# Swapping interface residues on a minibinder for Slackia 3-oxoacyl-[acyl-carrier-protein] reductase

The target, 3-oxoacyl-[acyl-carrier-protein] reductase from Slackia: MEFRMADNDLCVQGCAVVTGGARGIGKAVCESLAAAGYNVAVNHSNARSAQVAADLARDLEERFGVSARAFEADVSSFEAAVSLLEGAACALGPVRVLVNNAGITKDGLMMRMKEEDFDRVIAVNLKGTYNCSRAVIPAMVKARRGRIVNMSSVVGVFGNAGQANYAASKAGIIGLTKSLAREVASRNVTVNAIAPGFIETDMTRAMSEKAREAALSRIASKRLGQPEDVANAVAFLASDAAGYITGQVIGVDGGISL

The starting minibinder, 88 residues long: EKMTLKELKEEFLEIFEKRVEKAKADGEDLEYVLEEAMSNYSMMLQAVKKELLEDDDDDDDDLLDKMLEYYEEAYDESEKMIEEHRKR

The predicted pose of the binder on its target:
Amino acid sequence: MEFRMADNDLCVQGCAVVTGGARGIGKAVCESLAAAGYNVAVNHSNARSAQVAADLARDLEERFGVSARAFEADVSSFEAAVSLLEGAACALGPVRVLVNNAGITKDGLMMRMKEEDFDRVIAVNLKGTYNCSRAVIPAMVKARRGRIVNMSSVVGVFGNAGQANYAASKAGIIGLTKSLAREVASRNVTVNAIAPGFIETDMTRAMSEKAREAALSRIASKRLGQPEDVANAVAFLASDAAGYITGQVIGVDGGISL
Amino acid sequence: EKMTLKELKEEFLEIFEKRVEKAKADGEDLEYVLEEAMSNYSMMLQAVKKELLEDDDDDDDDLLDKMLEYYEEAYDESEKMIEEHRKR
């Protein structure tokens, strides 16, 4: 599979905006889209992450020969999301790819869950996806070119006790994905969701062999996924080859059975 | 030999403390570190729950309650670690 391969003018193809792009899965997504030739807007939510995002943007420019820039925006703010997408378009070219990856968790049993923890998770994960999608859709529709990839979770598909707010947010993203896909398909814009399973982090790398083996017991492939496993799926869905794939929820989970 | 829920929590907290020390030294956002770590712990609990149910003496209906209790304890202790490191 060749994603936007191959000549000296790849940077004129426009940009990809990745919310929550500074670390983890978001970082890997930024790297994969830069490798595919997109200019990349690396979104981070607050000033504390600004240096990490700026360092990543510089690294992307050095490694892949694209333009990249960090943008601070709390996606739960509609005005901030609009400014993010407008700023990215102004600095980096038309937004051809939006990856809604920003998200938070604040787990708790329903009987003890604070209303503010429910509201905040919904506002960032679900409303943030709406905000950024709403901000970019008019331009994508007018251009008759666009890719929106929304980050859900296996928890949004199956649920998990203690995560009612997170599960609701990630399930709501699935409904939003399907509805929007139907609205914009005739304009050559696709909208899909990815549902990651258990993805490796620095925390899981530090675990003992015993703890790691216990975690792997429910994963058919017998390994944790890597951020790159998710990023590869995003890059494919963003590519021209994926133009007939829309309204889908694609698990990237090694066959985890919850 | 199967991992117990108590062993899992103890190992998580040990790893998390080292992660926080490194994150503070590197100038990372400690709230993000907490959120990522707790998400990993939650997924770890979810992924291992069936194996833990097969533990000889822990197959009753309250395993879920125990898992969530350990999650909450780990969260509270992790928040304390974050607050203690911010004061230093």
């Amino acid at each position: 599979m060749e994603f936007r391969m191959a000549d000296n003018d790849l940077c004129v193809q426009g940009c990809a905006v990745v919310t929550g792009g500074a670390r983890g899965i978001g970082k890997a997504v930024c790297e994969s889209l830069a490798a595919a030739g997109y200019n990349v807007a690396v979104n981070h939510s607050n000033a504390r992450s600004a240096q990490v995002a700026a360092d990543l943007a510089r690294d992307l420019e050095e490694r892949f020969g694209v333009s990249a820039r960090a943008f601070e925006a709390d996606v739960s703010s509609f005005e901030a999301a609009v400014s993010l997408l407008e700023g990215a378009a102004c600095a980096l070219g038309p937004v051809r790819v939006l990856v809604n990856n920003a998200g938070i968790t604040k787990d708790g049993l329903m009987m003890r869950m604070k209303e503010e923890d429910f509201d905040r998770v919904i506002a960032v994960n679900l409303k943030g996806t709406y905000n950024c999608s709403r901000a970019v859709i008019p331009a994508m529709v007018k251009a008759r070119r666009g890719r929106i990839v929304n980050m859900s979770s296996v928890v949004g598909v199956f649920g998990n006790a203690g995560q009612a707010n997170y599960a609701a947010s990630k399930a709501g993203i699935i409904g939003l994905t399907k509805s929007l896909a139907r609205e914009v398909a005739s304009r050559n814009v696709t909208v899909n969701a990815i549902a990651p399973g258990f993805i490796e982090t620095d925390m899981t790398r530090a675990m003992s062999e015993k703890a790691r083996e216990a975690a792997l017991s429910r994963i058919a492939s017998k390994r944790l996924g890597q951020p790159e496993d998710v990023a590869n799926a995003v890059a494919f869905l963003a590519s021209d080859a994926a133009g007939y794939i829309t309204g889908q929820v694609i698990g990237v989970d090694g066959g985890i059975s919850l | 030999e199967k991992m117990t829920l108590k062993e899992l929590k103890e190992e998580f907290l040990e790893i998390f403390e080292k992660r926080v020390e490194k994150a503070k030294a590197d100038g990372e956002d400690l709230e993000y570190v907490l959120e990522e770590a707790m998400s990993n712990y939650s997924m770890m609990l979810q992924a291992v729950k069936k194996e833990l149910l097969e533990d000889d003496d822990d197959d009753d209906d309250d395993l879920l309650d125990k898992m969530l209790e350990y999650y909450e304890e780990a969260y509270d202790e992790s928040e304390k670690m974050i607050e203690e490191h911010r004061k230093r």

The binder met the site with three helices. Helix 1 put F12, I15 and F16 against target M203. Helix 2 ran past target R23, T201 and F198 toward R218, while helix 3 covered the target loops around L109 and A161.

Every structure and binding outcome here came from prediction, and nothing was measured. Each variant was built on the best design so far, the incumbent, and compared with it. Swapped residues always belong to the binder.

## 1. E35->Q

E35, in helix 2, rested against target I104. With the swap, predicted binding stayed about where it was, and the starting design remained the incumbent. Q35 kept the same contact, which suggested that lying against this isoleucine did not require a charge.

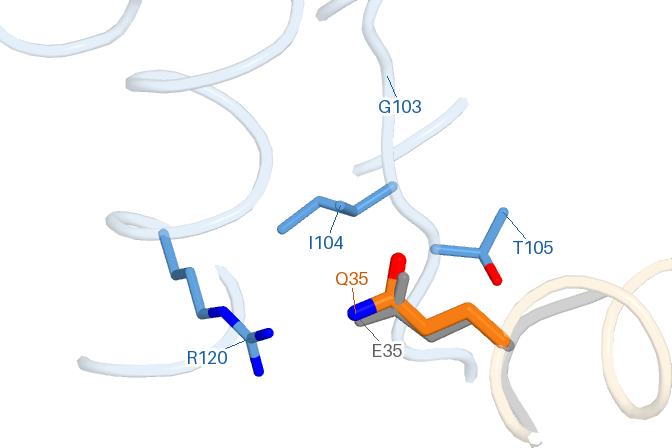
E35->Q near target I104 and T105, with the old side chain in gray, the new one in orange and target residues in blue. The close-ups each come from a single predicted structure, whose polar contacts are dashed; the discussion ignores those that don't recur across predictions.

## 2. I15->M/L64->A

I15 in helix 1 touched target M203, A206 and M207, and L64 in helix 3 touched target A161. Modelling placed the pair far below the incumbent. No reliable bound arrangement emerged, so there were no new contacts to interpret. Disturbing two hydrophobic patches at once may have been too much, but neither swap could be blamed individually.

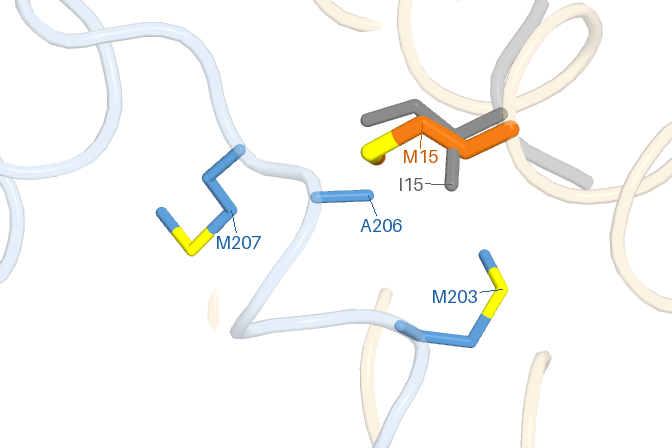
I15->M with target M203, A206 and M207.

## 3. L68->Y

L68, in helix 3, lay against target L109 and A161. The predicted outcome was a gain of affinity, and this variant became the incumbent.

Y68 kept both contacts, reached target G108 and G162, and hydrogen bonded to the backbone of target A161. Binder Q46 also gained a hydrogen bond to that backbone. Glycines leave the main chain exposed, which probably suited a broad ring with a polar tip.

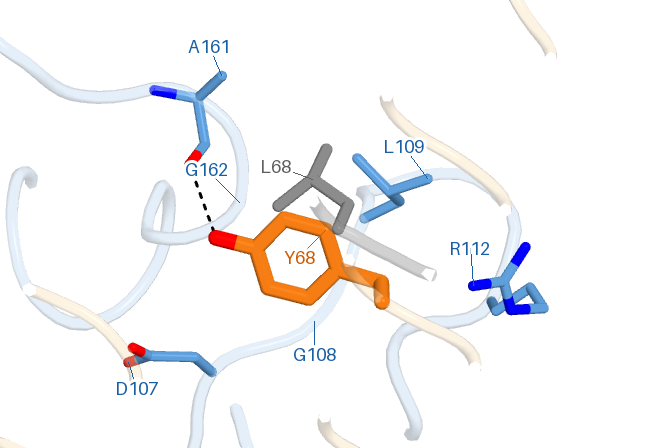
L68->Y among target G108, L109, A161 and G162.

## 4. L8->Y/R19->W

In helix 1, L8 only grazed target A211, while R19 formed a salt bridge with target D202 and leaned on M203. With these swaps the modelled association seemed to deteriorate, and both were dropped.

Y8 made fuller contact with target A211, and W19 still met M203 but could not form the salt bridge. The bridge from binder E7 to target K210 also went. The added aromatic surface may not have repaid the lost charge pairs.

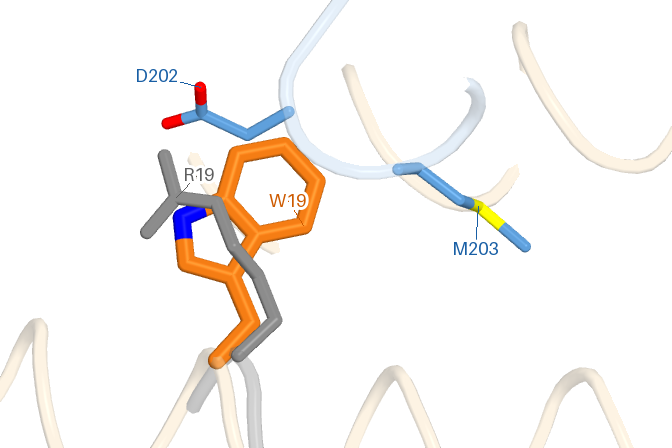
R19->W beside target D202 and M203.

## 5. E11->N/Y32->F

E11 in helix 1 hydrogen bonded to the side chain and backbone of target S208, and Y32 in helix 2 lay against target R23. With both swaps introduced, computed affinity held roughly steady, so the incumbent stayed.

N11 merely brushed target M207 and S208, while F32 touched target R23 and S45. Apparently neither the S208 hydrogen bonds nor the tyrosine hydroxyl was essential, although opposing effects could have cancelled.

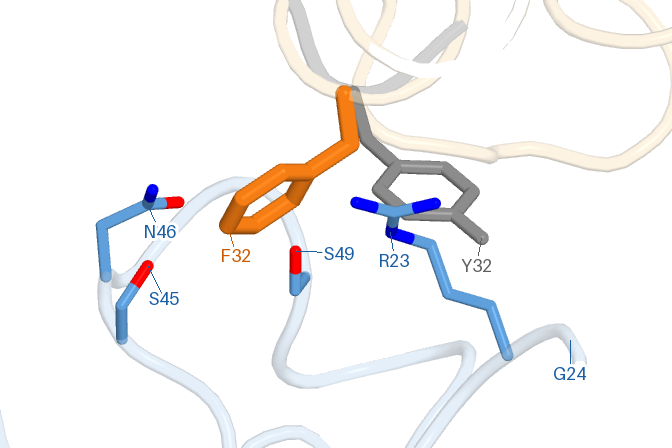
Y32->F near target R23 and S45.

## 6. I15->V/A37->W

I15 and helix 2's A37 shared target M203, with I15 also reaching target A206 and M207. Predicted binding went down, and the pair was discarded.

V15 retained only target A206, while W37 spread across target D202 and M203. Binder R19 lost its hold on those same two residues, salt bridge included, so the large indole may have displaced a useful neighbour.

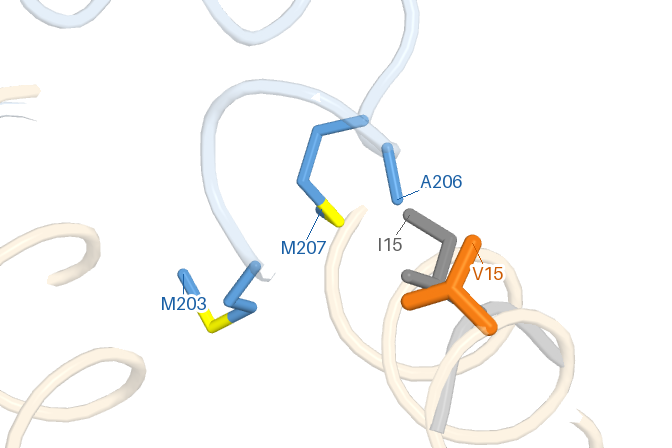
I15->V beside target M203, A206 and M207.

## 7. A47->E/E51->K

Toward the end of helix 2, A47 skimmed target A214 and A215, and E51 rested on A214. The prediction put this variant far below the incumbent.

E47 touched target F198 and formed a salt bridge with R218, while K51 stayed on target A214. Those contacts did not explain the drop. One possibility was that stripping water from a carboxylate beside a phenylalanine cost more than the bridge returned, but the charge reversal at 51 could also have contributed.

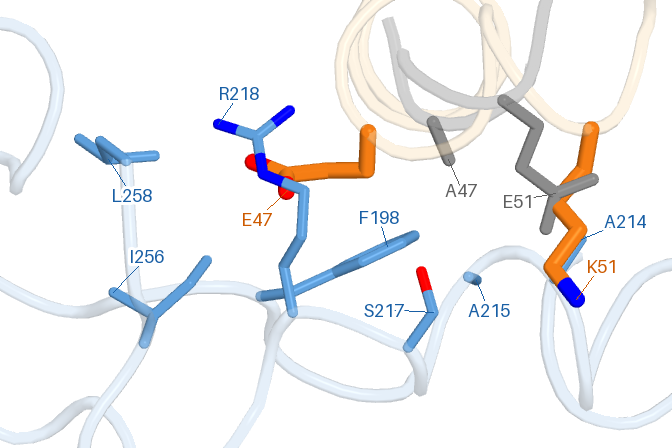
A47->E/E51->K with target F198, A214 and R218.

## 8. K2->E/N40->M

K2, near the binder's N terminus, hardly reached target K210. N40 in helix 2 hydrogen bonded to target T201 and also touched M203 and T204. The calculation indicated a loss of affinity, leaving the incumbent in place.

E2 had no stable target contact. M40 lay against target M203, T204 and M207 without bonding to T201. Losing that polar partner was a plausible cause, though it was not separated from the swap at 2.

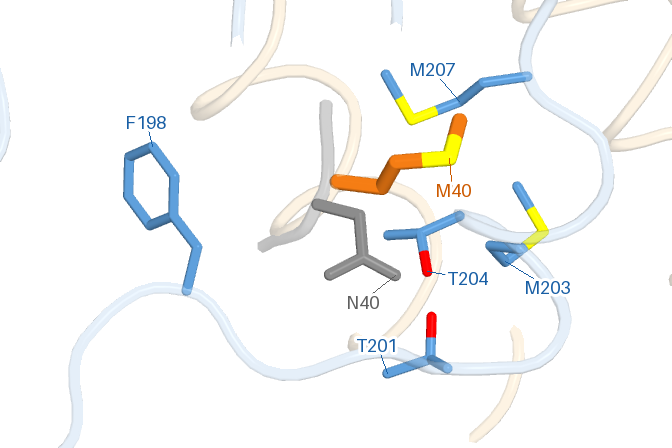
N40->M among target T201, M203, T204 and M207.

## 9. A37->Y/Y68->M

A37 touched target M203, and Y68 spanned target G108, L109, A161 and G162. With this pair the predicted association seemed to hold, and the incumbent was retained.

Y37 stayed on target M203, while binder I15 and R19 lost it. M68 covered target D107, G108 and L109 with no hydrogen bond to A161. That bond therefore looked dispensable in this setting, unless Y37 compensated for it.

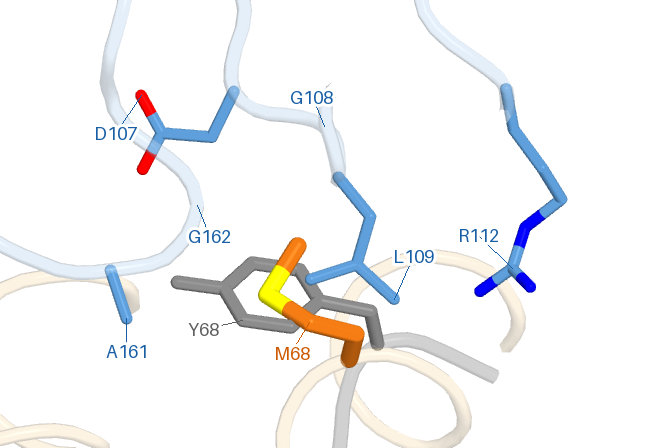
Y68->M near target D107, G108, L109 and A161.

## 10. E35->Q/N40->D

E35 by now touched target I104 and hydrogen bonded to the backbone of T105. N40 bonded to target T201 and contacted M203 and T204. With the swaps introduced, predicted affinity rose, and both were carried forward.

Q35 preserved its contacts. D40 kept target T204 and the T201 hydrogen bond but left M203. Since E35->Q alone had been neutral on the starting design, D40 was the likelier contributor, perhaps because a carboxylate accepts a stronger hydrogen bond than an amide.

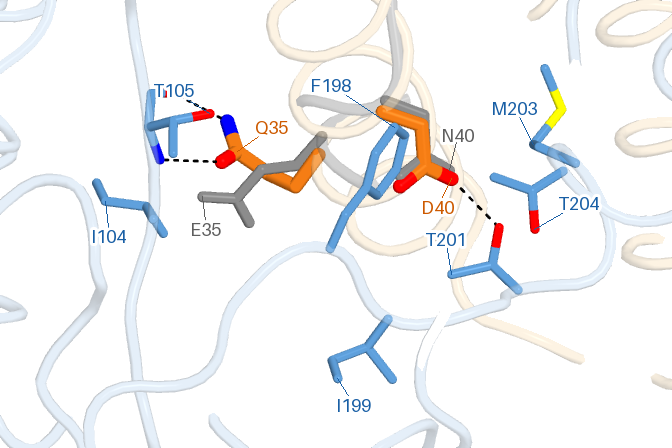
E35->Q/N40->D with target I104, T105, T201 and T204.

## 11. E51->Q

In the new incumbent, E51 made only glancing contact with target A214, S217 and R218. Computed binding stayed put, and the swap was not kept. Q51 settled against target A214. The acid had apparently contributed little, despite the nearby arginine.

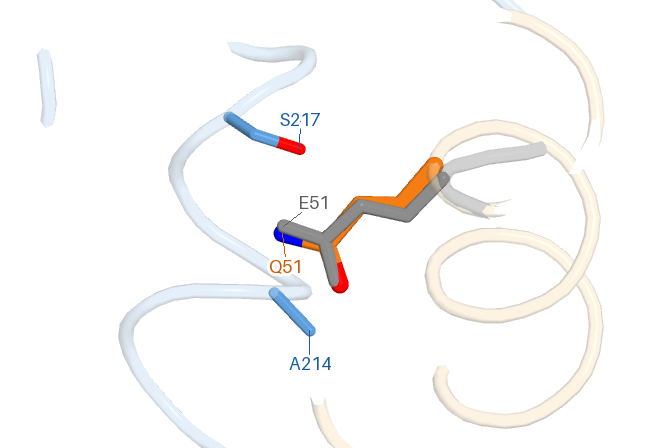
E51->Q beside target A214 and S217.

## 12. G27->I/Y68->F

G27, in the loop after helix 1, lay just within reach of target R48 and V52. Y68 still spanned its two target loops and bonded to the A161 backbone. Modelling ranked the variant far below the incumbent.

I27 scarcely met target R48. F68 kept target L109, A161 and G162 but lost G108 and the hydrogen bond. The missing hydroxyl may have mattered, yet methionine had been tolerated without one. Replacing a flexible loop glycine with a branched residue could also have strained the binder.

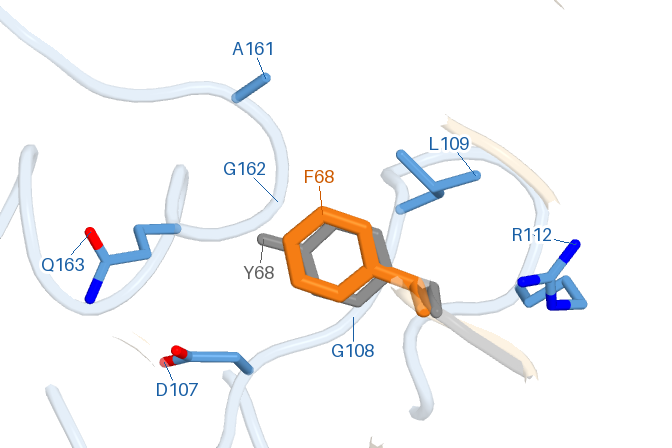
Y68->F among target G108, L109, A161 and G162.

## 13. Y32->D

Y32 rested its ring on target R23. The predicted result was higher affinity, making this the new incumbent.

D32 still touched target R23 and now hydrogen bonded to it through the binder's backbone. The smaller residue may have let the arginine approach the main chain, with the negative charge adding attraction. That reading also fitted the lack of gain in the F32 variant, which had kept an uncharged ring.

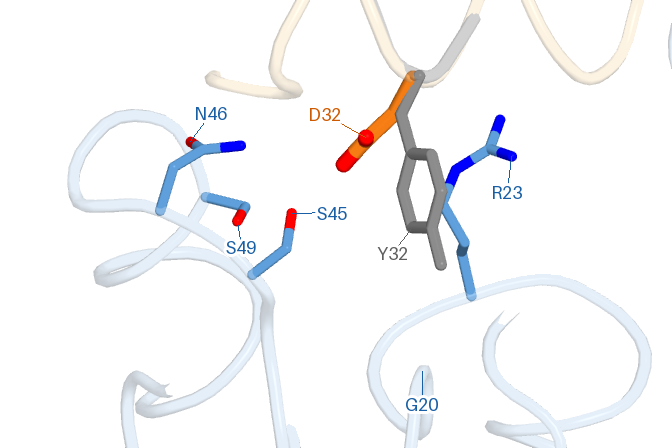
Y32->D near target R23, S45 and N46.

## 14. D40->F/L64->F

D40 hydrogen bonded to target T201 and touched T204, while L64 sat on target A161. With both swapped, the modelled association seemed to deteriorate sharply, and neither was kept.

F40 contacted target M203, T204 and M207 and lost T201, just as M40 had. F64 remained on target A161. The repeated pattern suggested that position 40 needed a small polar residue, although both hydrophobic replacements came with a second swap.

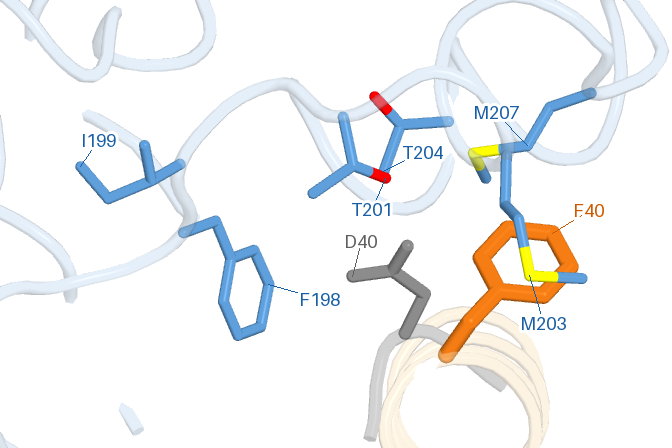
D40->F among target T201, M203, T204 and M207.

## 15. E11->D/I15->V

E11 was hydrogen bonded to target S208, and I15 touched target M203 and A206. With both shortened, predicted affinity held about steady, and the incumbent stood.

D11 preserved the S208 hydrogen bonds, and V15 reached target M203, A206 and M207. Valine being tolerated here pointed toward W37 as the problem in variant 6, though the surrounding sequence differed.

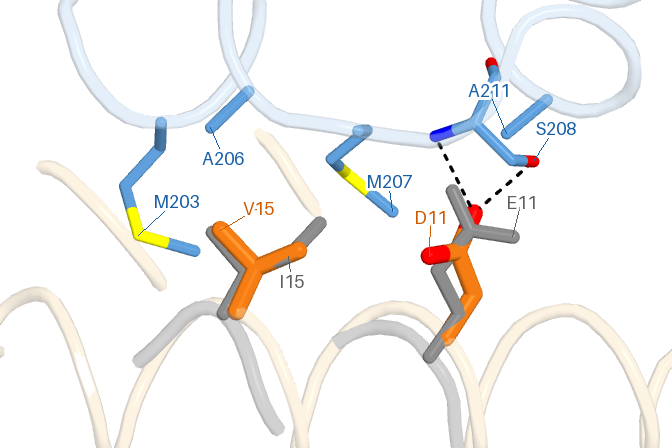
E11->D/I15->V with target M203, A206, M207 and S208.

## 16. M3->I

M3, in the N-terminal loop, lay against target K210 and A211. Predicted binding was essentially unchanged, so methionine stayed. I3 touched the same residues, suggesting that this edge of the site accepted either hydrophobic shape.

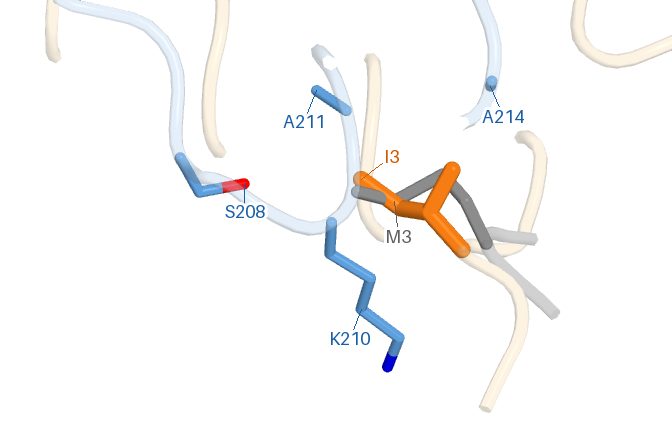
M3->I beside target K210 and A211.

## 17. E11->Y

E11 bonded to both the side chain and backbone of target S208. The prediction placed this swap far below the incumbent, and it was rejected.

Y11 hydrogen bonded to the backbones of target A206 and S208 but lost the bond to the serine side chain. Binder M44 also left target A211 and A215. Similar losses had been tolerated in the N11 or D11 variants, so the contacts gave no clear answer. The bulk of the ring was a plausible cause.

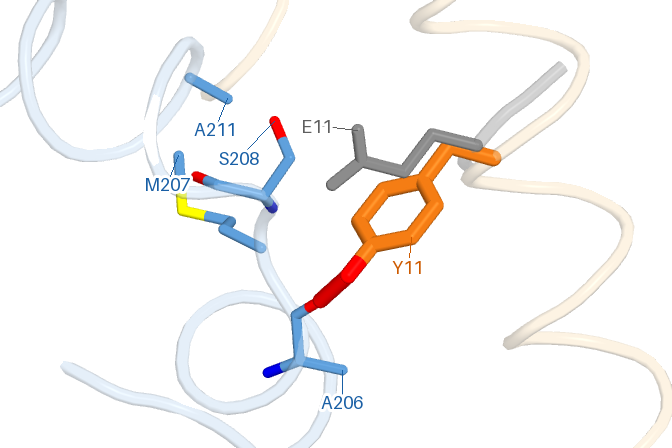
E11->Y near target A206, M207 and S208.

## The best design and what the target favored

The best design, from variant 13: EKMTLKELKEEFLEIFEKRVEKAKADGEDLEDVLQEAMSDYSMMLQAVKKELLEDDDDDDDDLLDKMYEYYEEAYDESEKMIEEHRKR

It carried Y32->D/E35->Q/N40->D/L68->Y and was predicted to bind far better than the start, with a confidently modelled interface.

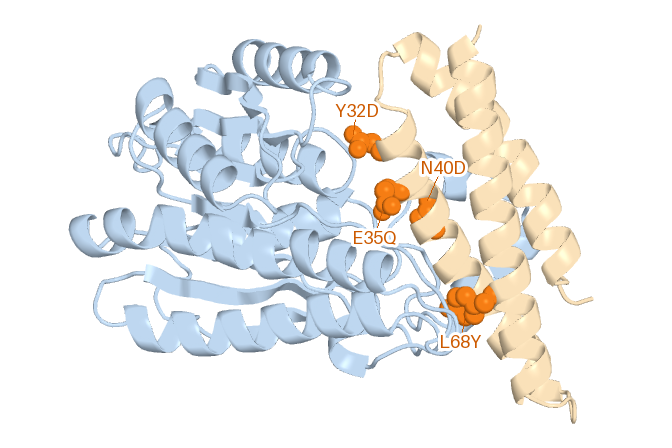
The whole final complex, with the target in pale blue, the binder in pale orange and side chains that differ from the start as orange spheres.

The predictions favored tyrosine at binder position 68, spanning the target's G108 and A161 loops, and aspartate at 32 beside target R23. Each earned its place as a single swap. They also favored a short hydrogen bond acceptor at 40 facing target T201, preferably aspartate, though that evidence came from paired swaps.

Around these, the model retained hydrophobic contacts from binder F12, I15 and F16 to target M203, and from binder M43 and M44 to target F198. Of those, only I15 was varied. Salt bridges joined binder R19 to target D202, and binder acids to target R23, R48, R112, K210 and R218. Conservative swaps at binder positions 3, 35 and 51 made little predicted difference.

The clearest thing the predictions disfavored was tyrosine at 11, where smaller polar residues were tolerated. With less certainty, since the swaps came in pairs, they argued against large hydrophobic residues at 40, tryptophan at 19 or 37, an acid at 47, and replacing binder G27 or L64.